Target, a C-type cytochrome (possibly one domain of it) from an Elusimicrobiota bacterium: MIHNNRAKKLFAAVAAACSLFLQACRQSAPRTPEELGRGAYFSFNCNRCHRIGHMGNTDAPDLTFVGFRHTKEWLDLWMRDSKSWKKDTVMPDFHLEPVTRENLVAYMASLKGQGLEGERPWNEAKLLKDPVKRGAVLYERLGCAACHGRNGQGGYPNNNVAGGKIPAVIYAADGYSREELANLIRKGRRPEKEKPDGLEPMITMPAWGDILSDDEIGALAGYLYSLRPPMSKEDQW

Starting design, a 78-residue minibinder: MKKLSKNQKEALELLLYLIANAPAVENNFDLYYEVSRMIRQAVKVLSDPDSTEEQFKKGIEKMKELKKEVEEYKKRRA

The predicted pose of the binder on its target:
């Protein structure tokens, strides 16, 4: 009877130790797709061209908010064959294995500004005094150029939309008040479908009000107003 | 006040059509911008005393083409 009680205590202690050991092994379990994708991001040197938060380079579109402005489905298509979407891209084909691509896409889709939560570079004191330059920094860091072009010229393809293209934003002052433009940026917009009963576009204008203050949106709208070109000869008569 | 020429009158009528019939921006982004730019140009030319009859003829032609686009758009939406 005493030996059985000591054996029960020993079995209970061993079982408890095994449970703690199994818990420790589970805590060392394989990383999530996002964690593996982050590893791939650096292993393939994406940071040589792209910036996320305060790290990387400015040669290619800013990826800090890429998961806010693009779906996983679009990111996967882009990583498979970027030239099929944008013929003149200089982004290399990395020949990724499907699992590596899926993990990288999961990582990029998770990028919604986390690297800038504490301090946003467009809120520096000197930029607060210069709304147009502040708006230019917003345009770059939010990745607006990836869709609307570095100079706001648009014309990049979008599938399943009337007109087949992402619009220019250099004409915003011709069609919107400042307040209407700010509201468009705040609320976002689904483009008109090519066919009413057709497939959804892969690119939509996101609701930046979920990420930006009204003051930041106002600066972005002011920058877009500053892009208005002189009237072209084709539009003049 | 001067009497409007035939071409000034026609240009003004087309301008008023475009103002009244511009699509909502949320429904056709590119057409809205095109109409807005045309309205701006038409107002500039109609308000400038130095504008020529050739400018009015050219503007009438362009506004008629745009009116056709707007009418086609409205038919698709009806």
């Amino acid at each position: 009877m005493i030996h059985n009680n000591r054996a029960k205590k020993l079995f209970a202690a061993v079982a408890a130790a095994c449970s703690l050991f199994l818990q420790a092994c589970r805590q060392s379990a394989p990383r999530t797709p996002e964690e593996l994708g982050r590893g791939a991001y650096f292993s393939f040197n994406c940071n040589r061209c792209h910036r996320i938060g305060h790290m990387g380079n400015t040669d290619a579109p800013d990826l800090t908010f890429v998961g806010f402005r693009h779906t996983k489905e679009w990111l996967d298509l882009w990583m498979r064959d970027s030239k099929s979407w944008k013929k003149d891209t200089v982004m290399p084909d990395f020949h990724l294995e499907p699992v590596t691509r899926e993990n990288l896409v999961a990582y990029m889709a998770s990028l919604k500004g986390q690297g800038l939560e504490g301090e946003r570079p467009w809120n520096e004191a000197k930029l607060l005094k210069d709304p147009v330059k502040r708006g230019a920094v917003l345009y770059e860091r939010l990745g607006c150029a990836a869709c609307h072009g570095r100079n706001g010229q648009g014309g990049y393809p979008n599938n399943n939309v009337a007109g087949g293209k992402i619009p220019a934003v250099i004409y915003a002052a011709d069609g919107y008040s400042r307040e209407e433009l700010a509201n468009l940026i705040r609320k976002g917009r689904r483009p008109e479908k090519e066919k009413p009963d057709g497939l959804e576009p892969m690119i939509t204008m996101p609701a930046w009000g979920d990420i930006l203050s009204d003051d930041e949106i106002g600066a972005l709208a002011g920058y877009l107003y500053s892009l208005r070109p002189p009237m072209s000869k084709e539009d003049q008569w | 006040m001067k009497k409007l020429s035939k071409n000034q009158k026609e240009a003004l009528e087309l301008l008023l059509y475009l103002i009244a019939n511009a699509p909502a921006v949320e429904n056709n982004f590119d057409l809205y911008y095109e109409v807005s730019r045309m309205i701006r140009q038409a107002v500039k030319v109609l308000s400038d005393p130095d504008s020529t009859e050739e400018q009015f003829k050219k503007g009438i032609e362009k506004m008629k083409e745009l009116k056709k686009e707007v009418e086609e758009y409205k038919k698709r939406r009806a």

The target site is built from loops and short helical stretches. It offers aromatic rings (Tyr171, Tyr176, Trp237), acids (Asp174, Glu192, Asp235) and a basic Arg189. Every structure and binding outcome here is computed; none is measured. Substitutions are always in the binder, and each step is compared with the baseline, the best design so far.

Q: If we make Gly59Arg, do we lose affinity?

A: Yes, predicted affinity falls. This puts a long, charged side chain into helix 3 where there was none. Neither the starting design nor the variant docks reliably, so contacts cannot explain the drop. The start remains the baseline.

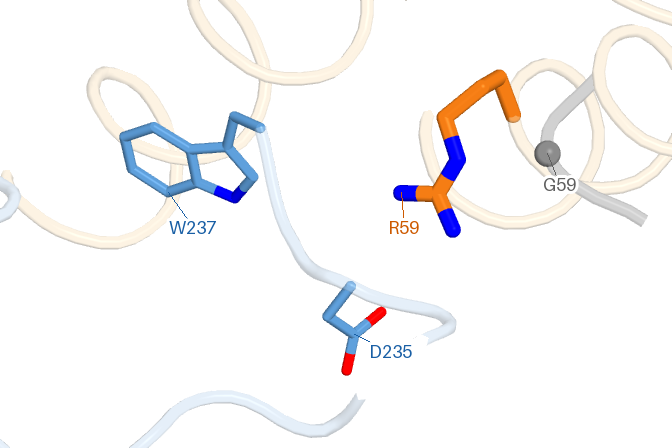
Gly59Arg with target Asp235 and Trp237; close-ups show the old side chain in gray, the new in orange and the target in blue. Here and below, any dashes link polar atoms that lie close in one sampled model; only those that persist from model to model count as bonds in the text.

Q: Is Val25Asn/Asn27Ser favourable or unfavourable for binding?

A: Favourable, in the prediction, and the pair enters the baseline. A credible binding mode now emerges. From the loop before helix 2, Asn25 hydrogen-bonds to target Tyr176 and Arg189, and Ser27 to target Glu192. Small polar groups seem to suit this polar edge, though the substitutions share the credit.

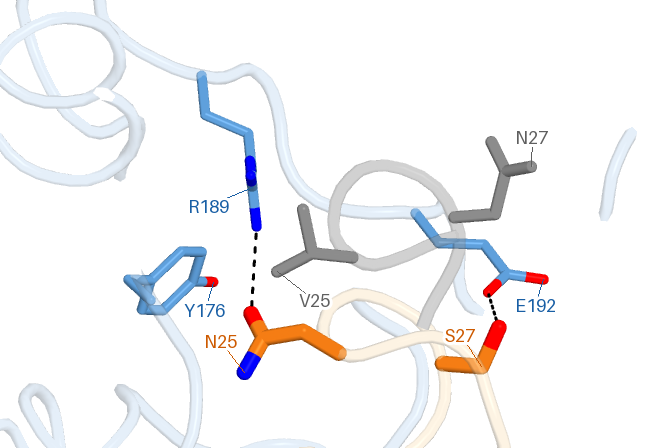
Val25Asn/Asn27Ser with target Tyr176, Arg189 and Glu192.

Q: With Arg37Ile/Gln41Asn, does the binder become less sticky toward the target?

A: Yes, it is predicted to be far less sticky, and docking becomes uncertain. On helix 2, Arg37 lay against target Tyr171 and Asp174, and Gln41 against Met231 and Trp237. Both replacements are shorter and may fail to reach; isoleucine also removes a positive charge beside an acid.

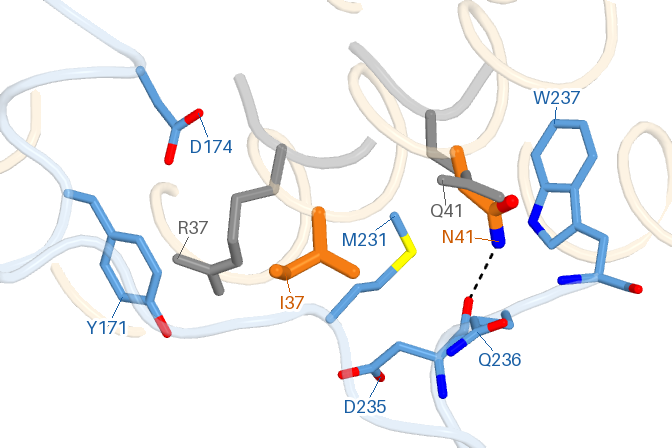
Arg37Ile/Gln41Asn with target Tyr171, Asp174, Met231 and Trp237.

Q: Does Arg40Val/Gly59Met cost us affinity?

A: Yes, a great deal in the model, which no longer places the binder reliably. Arg40 in helix 2 formed a salt bridge with target Asp174, despite the like charge of target Arg228 nearby. Valine cannot replace that bridge. Gly59 only grazed target Trp237, but added bulk there could also contribute.

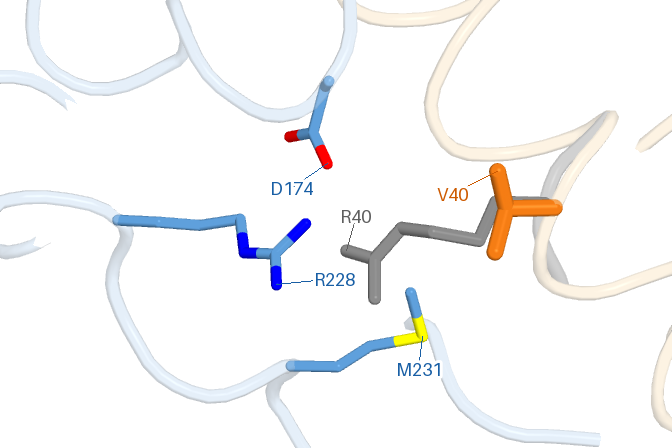
Arg40Val, laid onto the baseline's pose, with target Asp174, Arg228 and Met231.

Q: State whether Tyr33Asn is favourable or unfavourable for binding.

A: Favourable, as computed, and it is carried forward. Tyr33 in helix 2 rested on target Tyr171, Gly175 and Tyr176. Asn33 still meets both tyrosines and adds a hydrogen bond to the Gly175 backbone, suggesting that a compact amide fits better than a ring. The binder's loop adjusts too: Asn25 now makes a backbone hydrogen bond with Tyr176, and Ser27 loses its bond to Glu192.

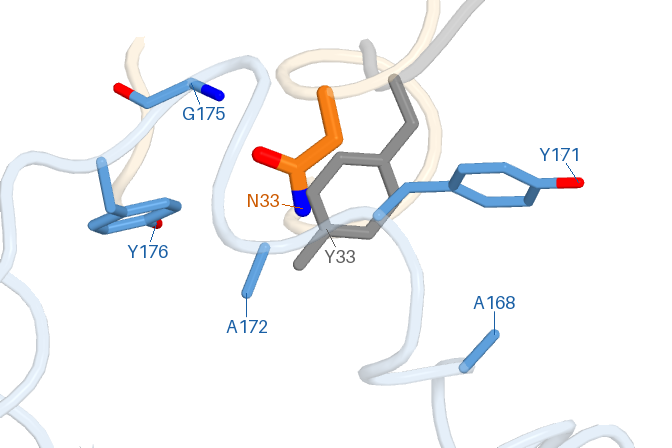
Tyr33Asn with target Tyr171, Gly175 and Tyr176.

Q: Please tell me: is the Asn25Trp/Asn33His variant less sticky?

A: Yes, much less by prediction, with no dependable binding mode. Asn25 had backbone hydrogen bonds with target Tyr176 and Arg189, and Asn33 bonded to the Gly175 backbone. Larger rings may crowd this close approach, though either substitution could be responsible.

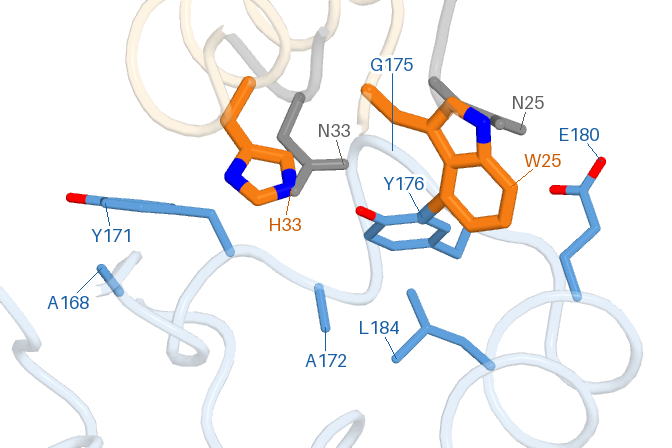
Asn25Trp/Asn33His with target Tyr171, Gly175 and Tyr176.

Q: If we make Arg37Val/Met38Trp, do we lose affinity?

A: Yes, modelled affinity falls sharply and the placement becomes unreliable. Arg37 had a salt bridge to target Asp174 and touched Tyr171 and Met231; valine has neither the charge nor the length. Next door in helix 2, Met38 leaned on target Trp237, where a bulky indole may not fit.

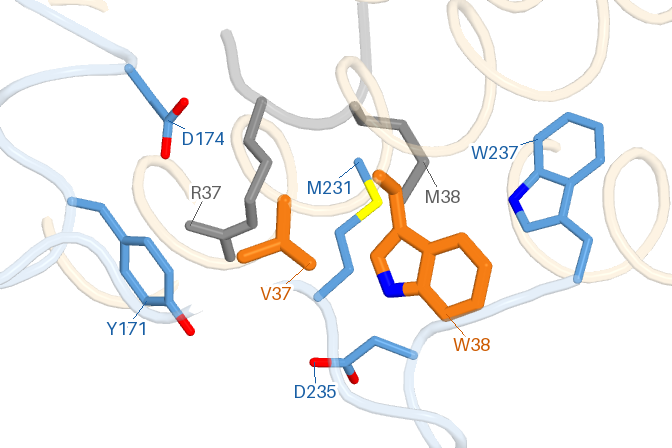
Arg37Val/Met38Trp with target Tyr171, Asp174, Met231 and Trp237.

Q: Is Arg37Ser/Arg77Leu favourable or unfavourable?

A: Strongly unfavourable in the prediction, which finds no settled complex. Two arginines go at once: Arg37, paired with target Asp174, and Arg77 at the end of helix 3, paired with Glu192 and bonded to the Lys193 backbone. Neutral replacements presumably leave those acids without partners.

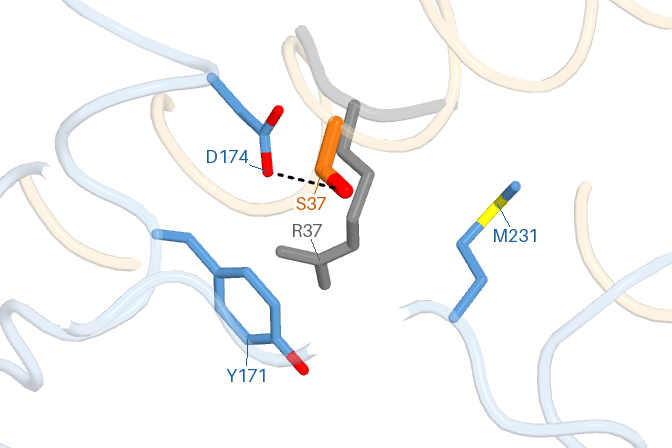
Arg37Ser with target Tyr171, Asp174 and Met231.

Q: Does Phe29Ile/Asp30Leu make the binder less sticky?

A: Yes, far less in the model. At the start of helix 2, Phe29 nestled among target Pro167, Val169, Ala172, Tyr176 and Leu184, while Asp30 hydrogen-bonded to the Ala168 backbone. Now the binder shifts: Ile29 meets Gly154, Pro167 and Ala168, Leu30 finds no lasting partner, and Asn25 leaves Tyr176. Leucine's side chain cannot hydrogen-bond, which may help explain the slip.

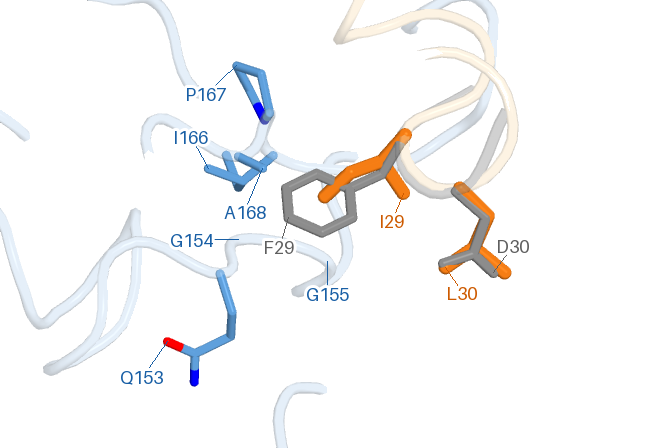
Phe29Ile/Asp30Leu, with the old binder laid onto the new pose, beside target Gly154, Pro167 and Ala168.

Q: Do we lose affinity with Phe29Tyr/Tyr32Thr?

A: Yes, predicted affinity falls. Of the target residues around Phe29, Tyr29 keeps only Pro167. Tyr32 in helix 2 covered target Gly175 and Tyr176 and bonded to the Gly175 backbone, whereas Thr32 just brushes Tyr176. New contacts further along the helix, including a bridge from Arg37 to target Asp235, apparently do not make up for this.

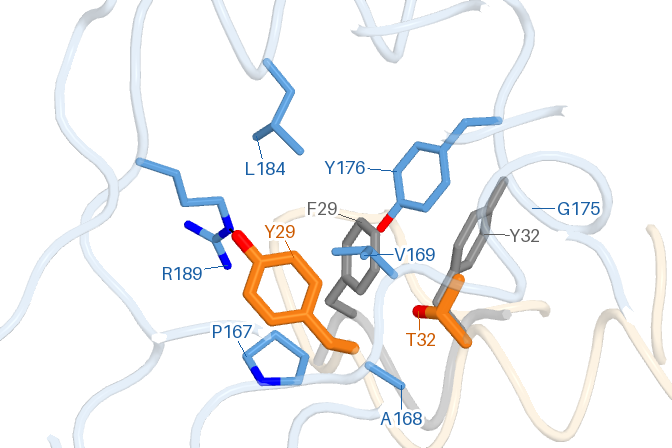
Phe29Tyr/Tyr32Thr with target Pro167, Gly175, Tyr176 and Leu184.

Q: State whether Phe29Glu/Met38Ile is favourable or unfavourable for binding.

A: Favourable, by prediction, and both join the baseline. Glu29 gives up some of phenylalanine's hydrophobic contacts but stays against target Pro167 and Tyr176, hydrogen-bonds to Tyr176 and forms a salt bridge with Arg189. An acid can thus use polar partners beside a greasy patch. Ile38 touches target Trp237 more lightly than methionine did, and binder Glu26 gains a backbone bond with target Glu192. Glu29 is the likelier cause, but is not tested alone.

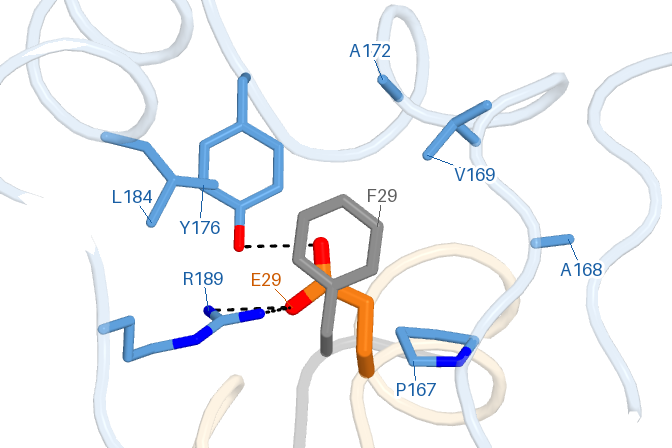
Phe29Glu with target Pro167, Tyr176 and Arg189.

Q: With Lys58Tyr/Arg77Lys, does the binder become less sticky?

A: Yes, it is expected to be less sticky. In helix 3, Tyr58 keeps lysine's contact with target Trp237 and adds a bond to the Glu234 backbone. Lys77 retains the Glu192 salt bridge but loses arginine's contact with target Ala162 and its bonds to the Lys193 and Glu194 backbone. This suggests that the branched guanidinium group offers more than charge.

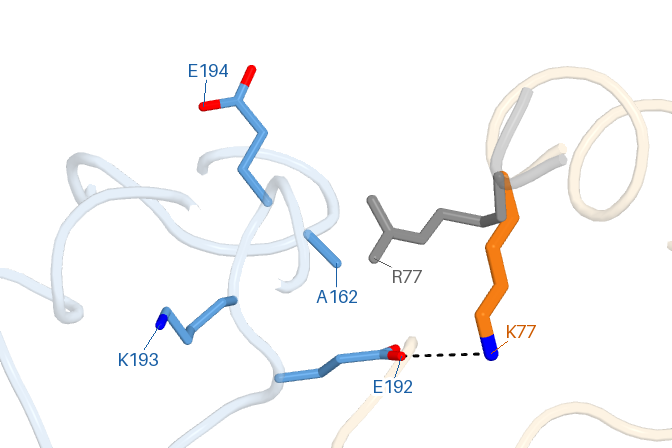
Arg77Lys with target Ala162, Glu192, Lys193 and Glu194.

Q: If we make Lys62Thr/Tyr73Phe, do we lose affinity?

A: No, predicted affinity is about the same, and the baseline stays. Both sit in helix 3. Thr62 loses lysine's salt bridge to target Asp235 but still touches Trp237, while Phe73 settles against target Ala162, which tyrosine only skimmed. The effects may cancel, or both may be small.

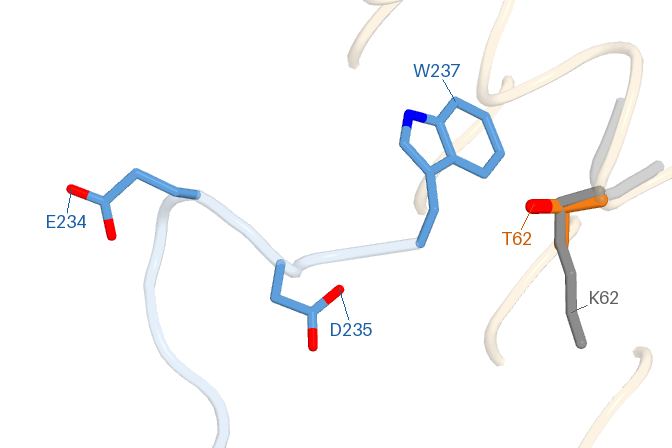
Lys62Thr with target Glu234, Asp235 and Trp237.

Q: Is Asn33Tyr/Gln41Arg favourable or unfavourable?

A: Very unfavourable as modelled, with docking no longer dependable. Asn33 touched target Tyr171, and Gln41 lay against Trp237 and bonded to its backbone. Tyr33 reverses an earlier gain, yet a previous baseline docked with it, so the longer, charged Arg41 may well add to the loss.

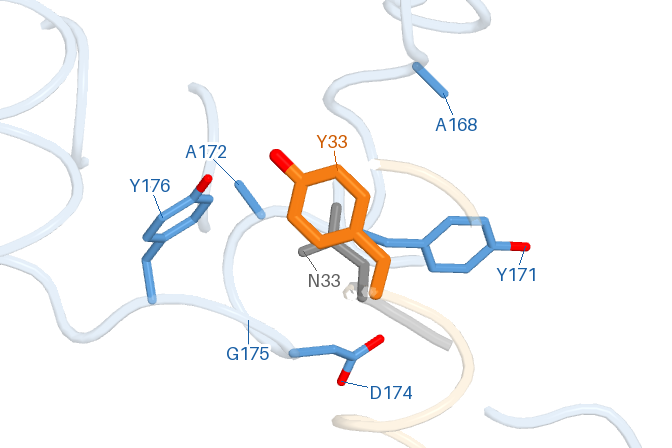
Asn33Tyr with target Tyr171, Gly175 and Tyr176.

Q: Please tell me: is the Ser36Met variant less sticky?

A: No, it is predicted to be about equally sticky, and is not adopted. Ser36 in helix 2 made glancing contact with target Asp174 and Gly175. Methionine sits more firmly on Gly175, but binder Arg40 loses some contact with Asp174, which looks like an even trade.

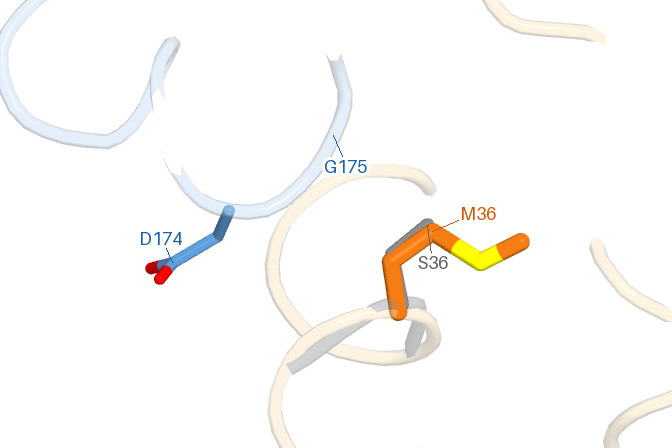
Ser36Met with target Asp174 and Gly175.

Q: Does Glu26His/Asn33Lys cost us affinity?

A: Yes, computed affinity drops steeply and the binder has no clear placement. Loop residue Glu26 lay along target Arg189, its backbone bonded to that of Glu192. Histidine removes a negative charge beside that arginine, while lysine puts a long, charged chain where Asn33 met target Tyr171. Either could be disruptive.

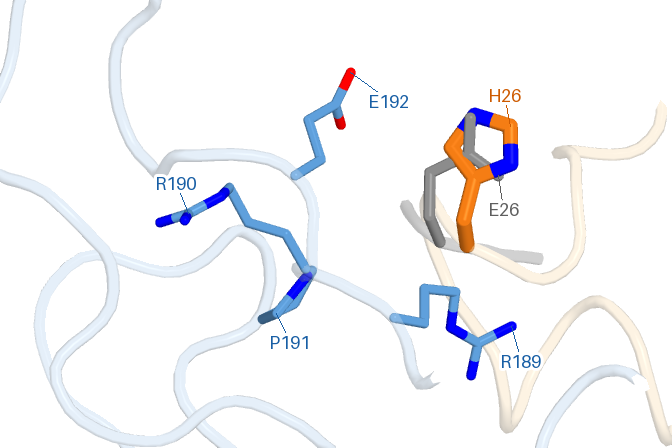
Glu26His, laid onto the baseline's pose, with target Arg189 through Glu192.

Q: State whether Asn25Pro/Tyr32Phe is favourable or unfavourable for binding.

A: Favourable in the prediction, and both are carried forward. Pro25 trades a hydrogen bond to target Tyr176 for contact with Arg189. Phe32 loses the bond to the Gly175 backbone but still covers Gly175 and Tyr176, so the ring seems to matter more than the hydroxyl. Proline may also stiffen the loop; the contacts alone do not explain the gain.

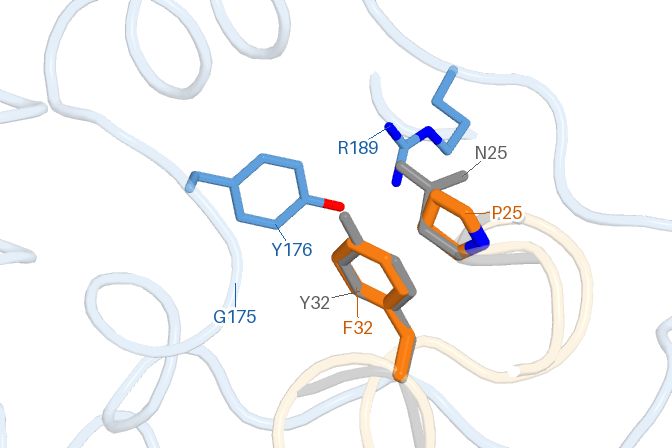
Asn25Pro/Tyr32Phe with target Gly175, Tyr176 and Arg189.

Q: With Glu26Asp/Asp30Ser, does the binder become less sticky?

A: Yes, far less by prediction, and the binding mode becomes uncertain. Asp26 keeps the charge but may be too short to lie along target Arg189. Ser30 lacks the carboxylate of Asp30, which touched target Pro167 and bonded to the Ala168 backbone. Both changes look mild, and their effects cannot be separated.

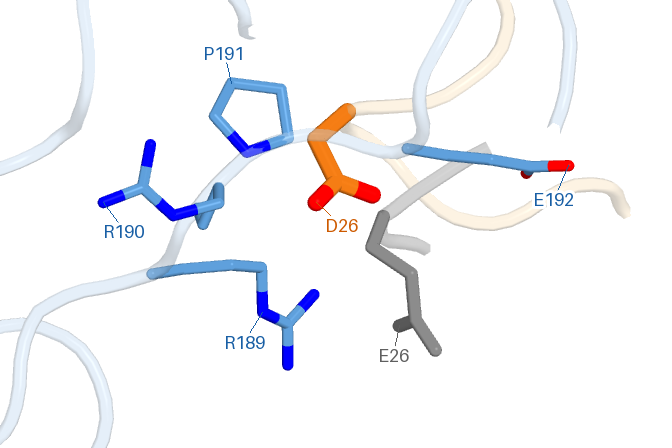
Glu26Asp with target Arg189 through Glu192.

The best design overall carries Val25Pro/Asn27Ser/Phe29Glu/Tyr32Phe/Tyr33Asn/Met38Ile. It is predicted to bind far better than the start, with a confidently modelled interface.

Its sequence: MKKLSKNQKEALELLLYLIANAPAPESNEDLFNEVSRIIRQAVKVLSDPDSTEEQFKKGIEKMKELKKEVEEYKKRRA

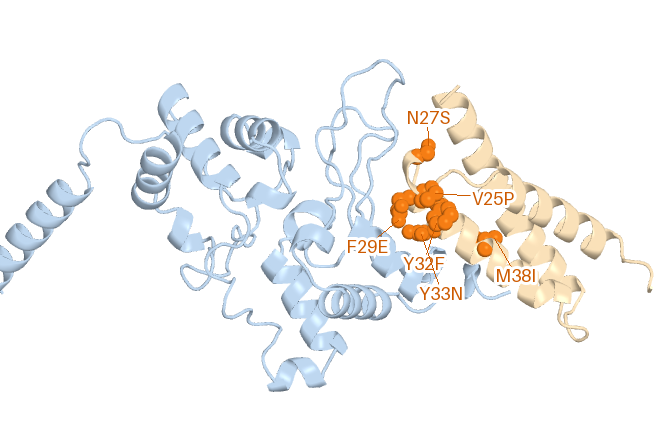
The final complex, with the target in pale blue, the binder in pale orange and side chains that differ from the start as orange spheres.

Q: What does this target want from a binder?

A: The predictions favor a loop and helix that match the site's charges. In the binder's loop, they favor Pro25 and Glu26 against target Arg189, and a small polar Ser27 for Glu192. Helix 2 does best with Glu29 reaching target Tyr176 and Arg189, Asp30 bonded to the Ala168 backbone, an aromatic ring at 32 over Gly175 and Tyr176, and a compact Asn33 beside Tyr171.

Further along, they favor arginines at binder positions 37 and 40 for target Asp174, with Arg37 also reaching Asp235. Binder Ile38, Gln41, Val45, Gln55, Lys58 and Lys62 surround target Trp237, and Arg77 holds Glu192 and the neighbouring backbone. Positions 36, 62 and 73 appear more forgiving.

The predictions argue against replacing those arginines, altering Glu26, Asp30 or Gln41, shrinking the ring at 32, or putting bulky side chains at 25, 33 and 38. Most of these warnings come from paired substitutions, so they are firmer for the combinations than for any single position.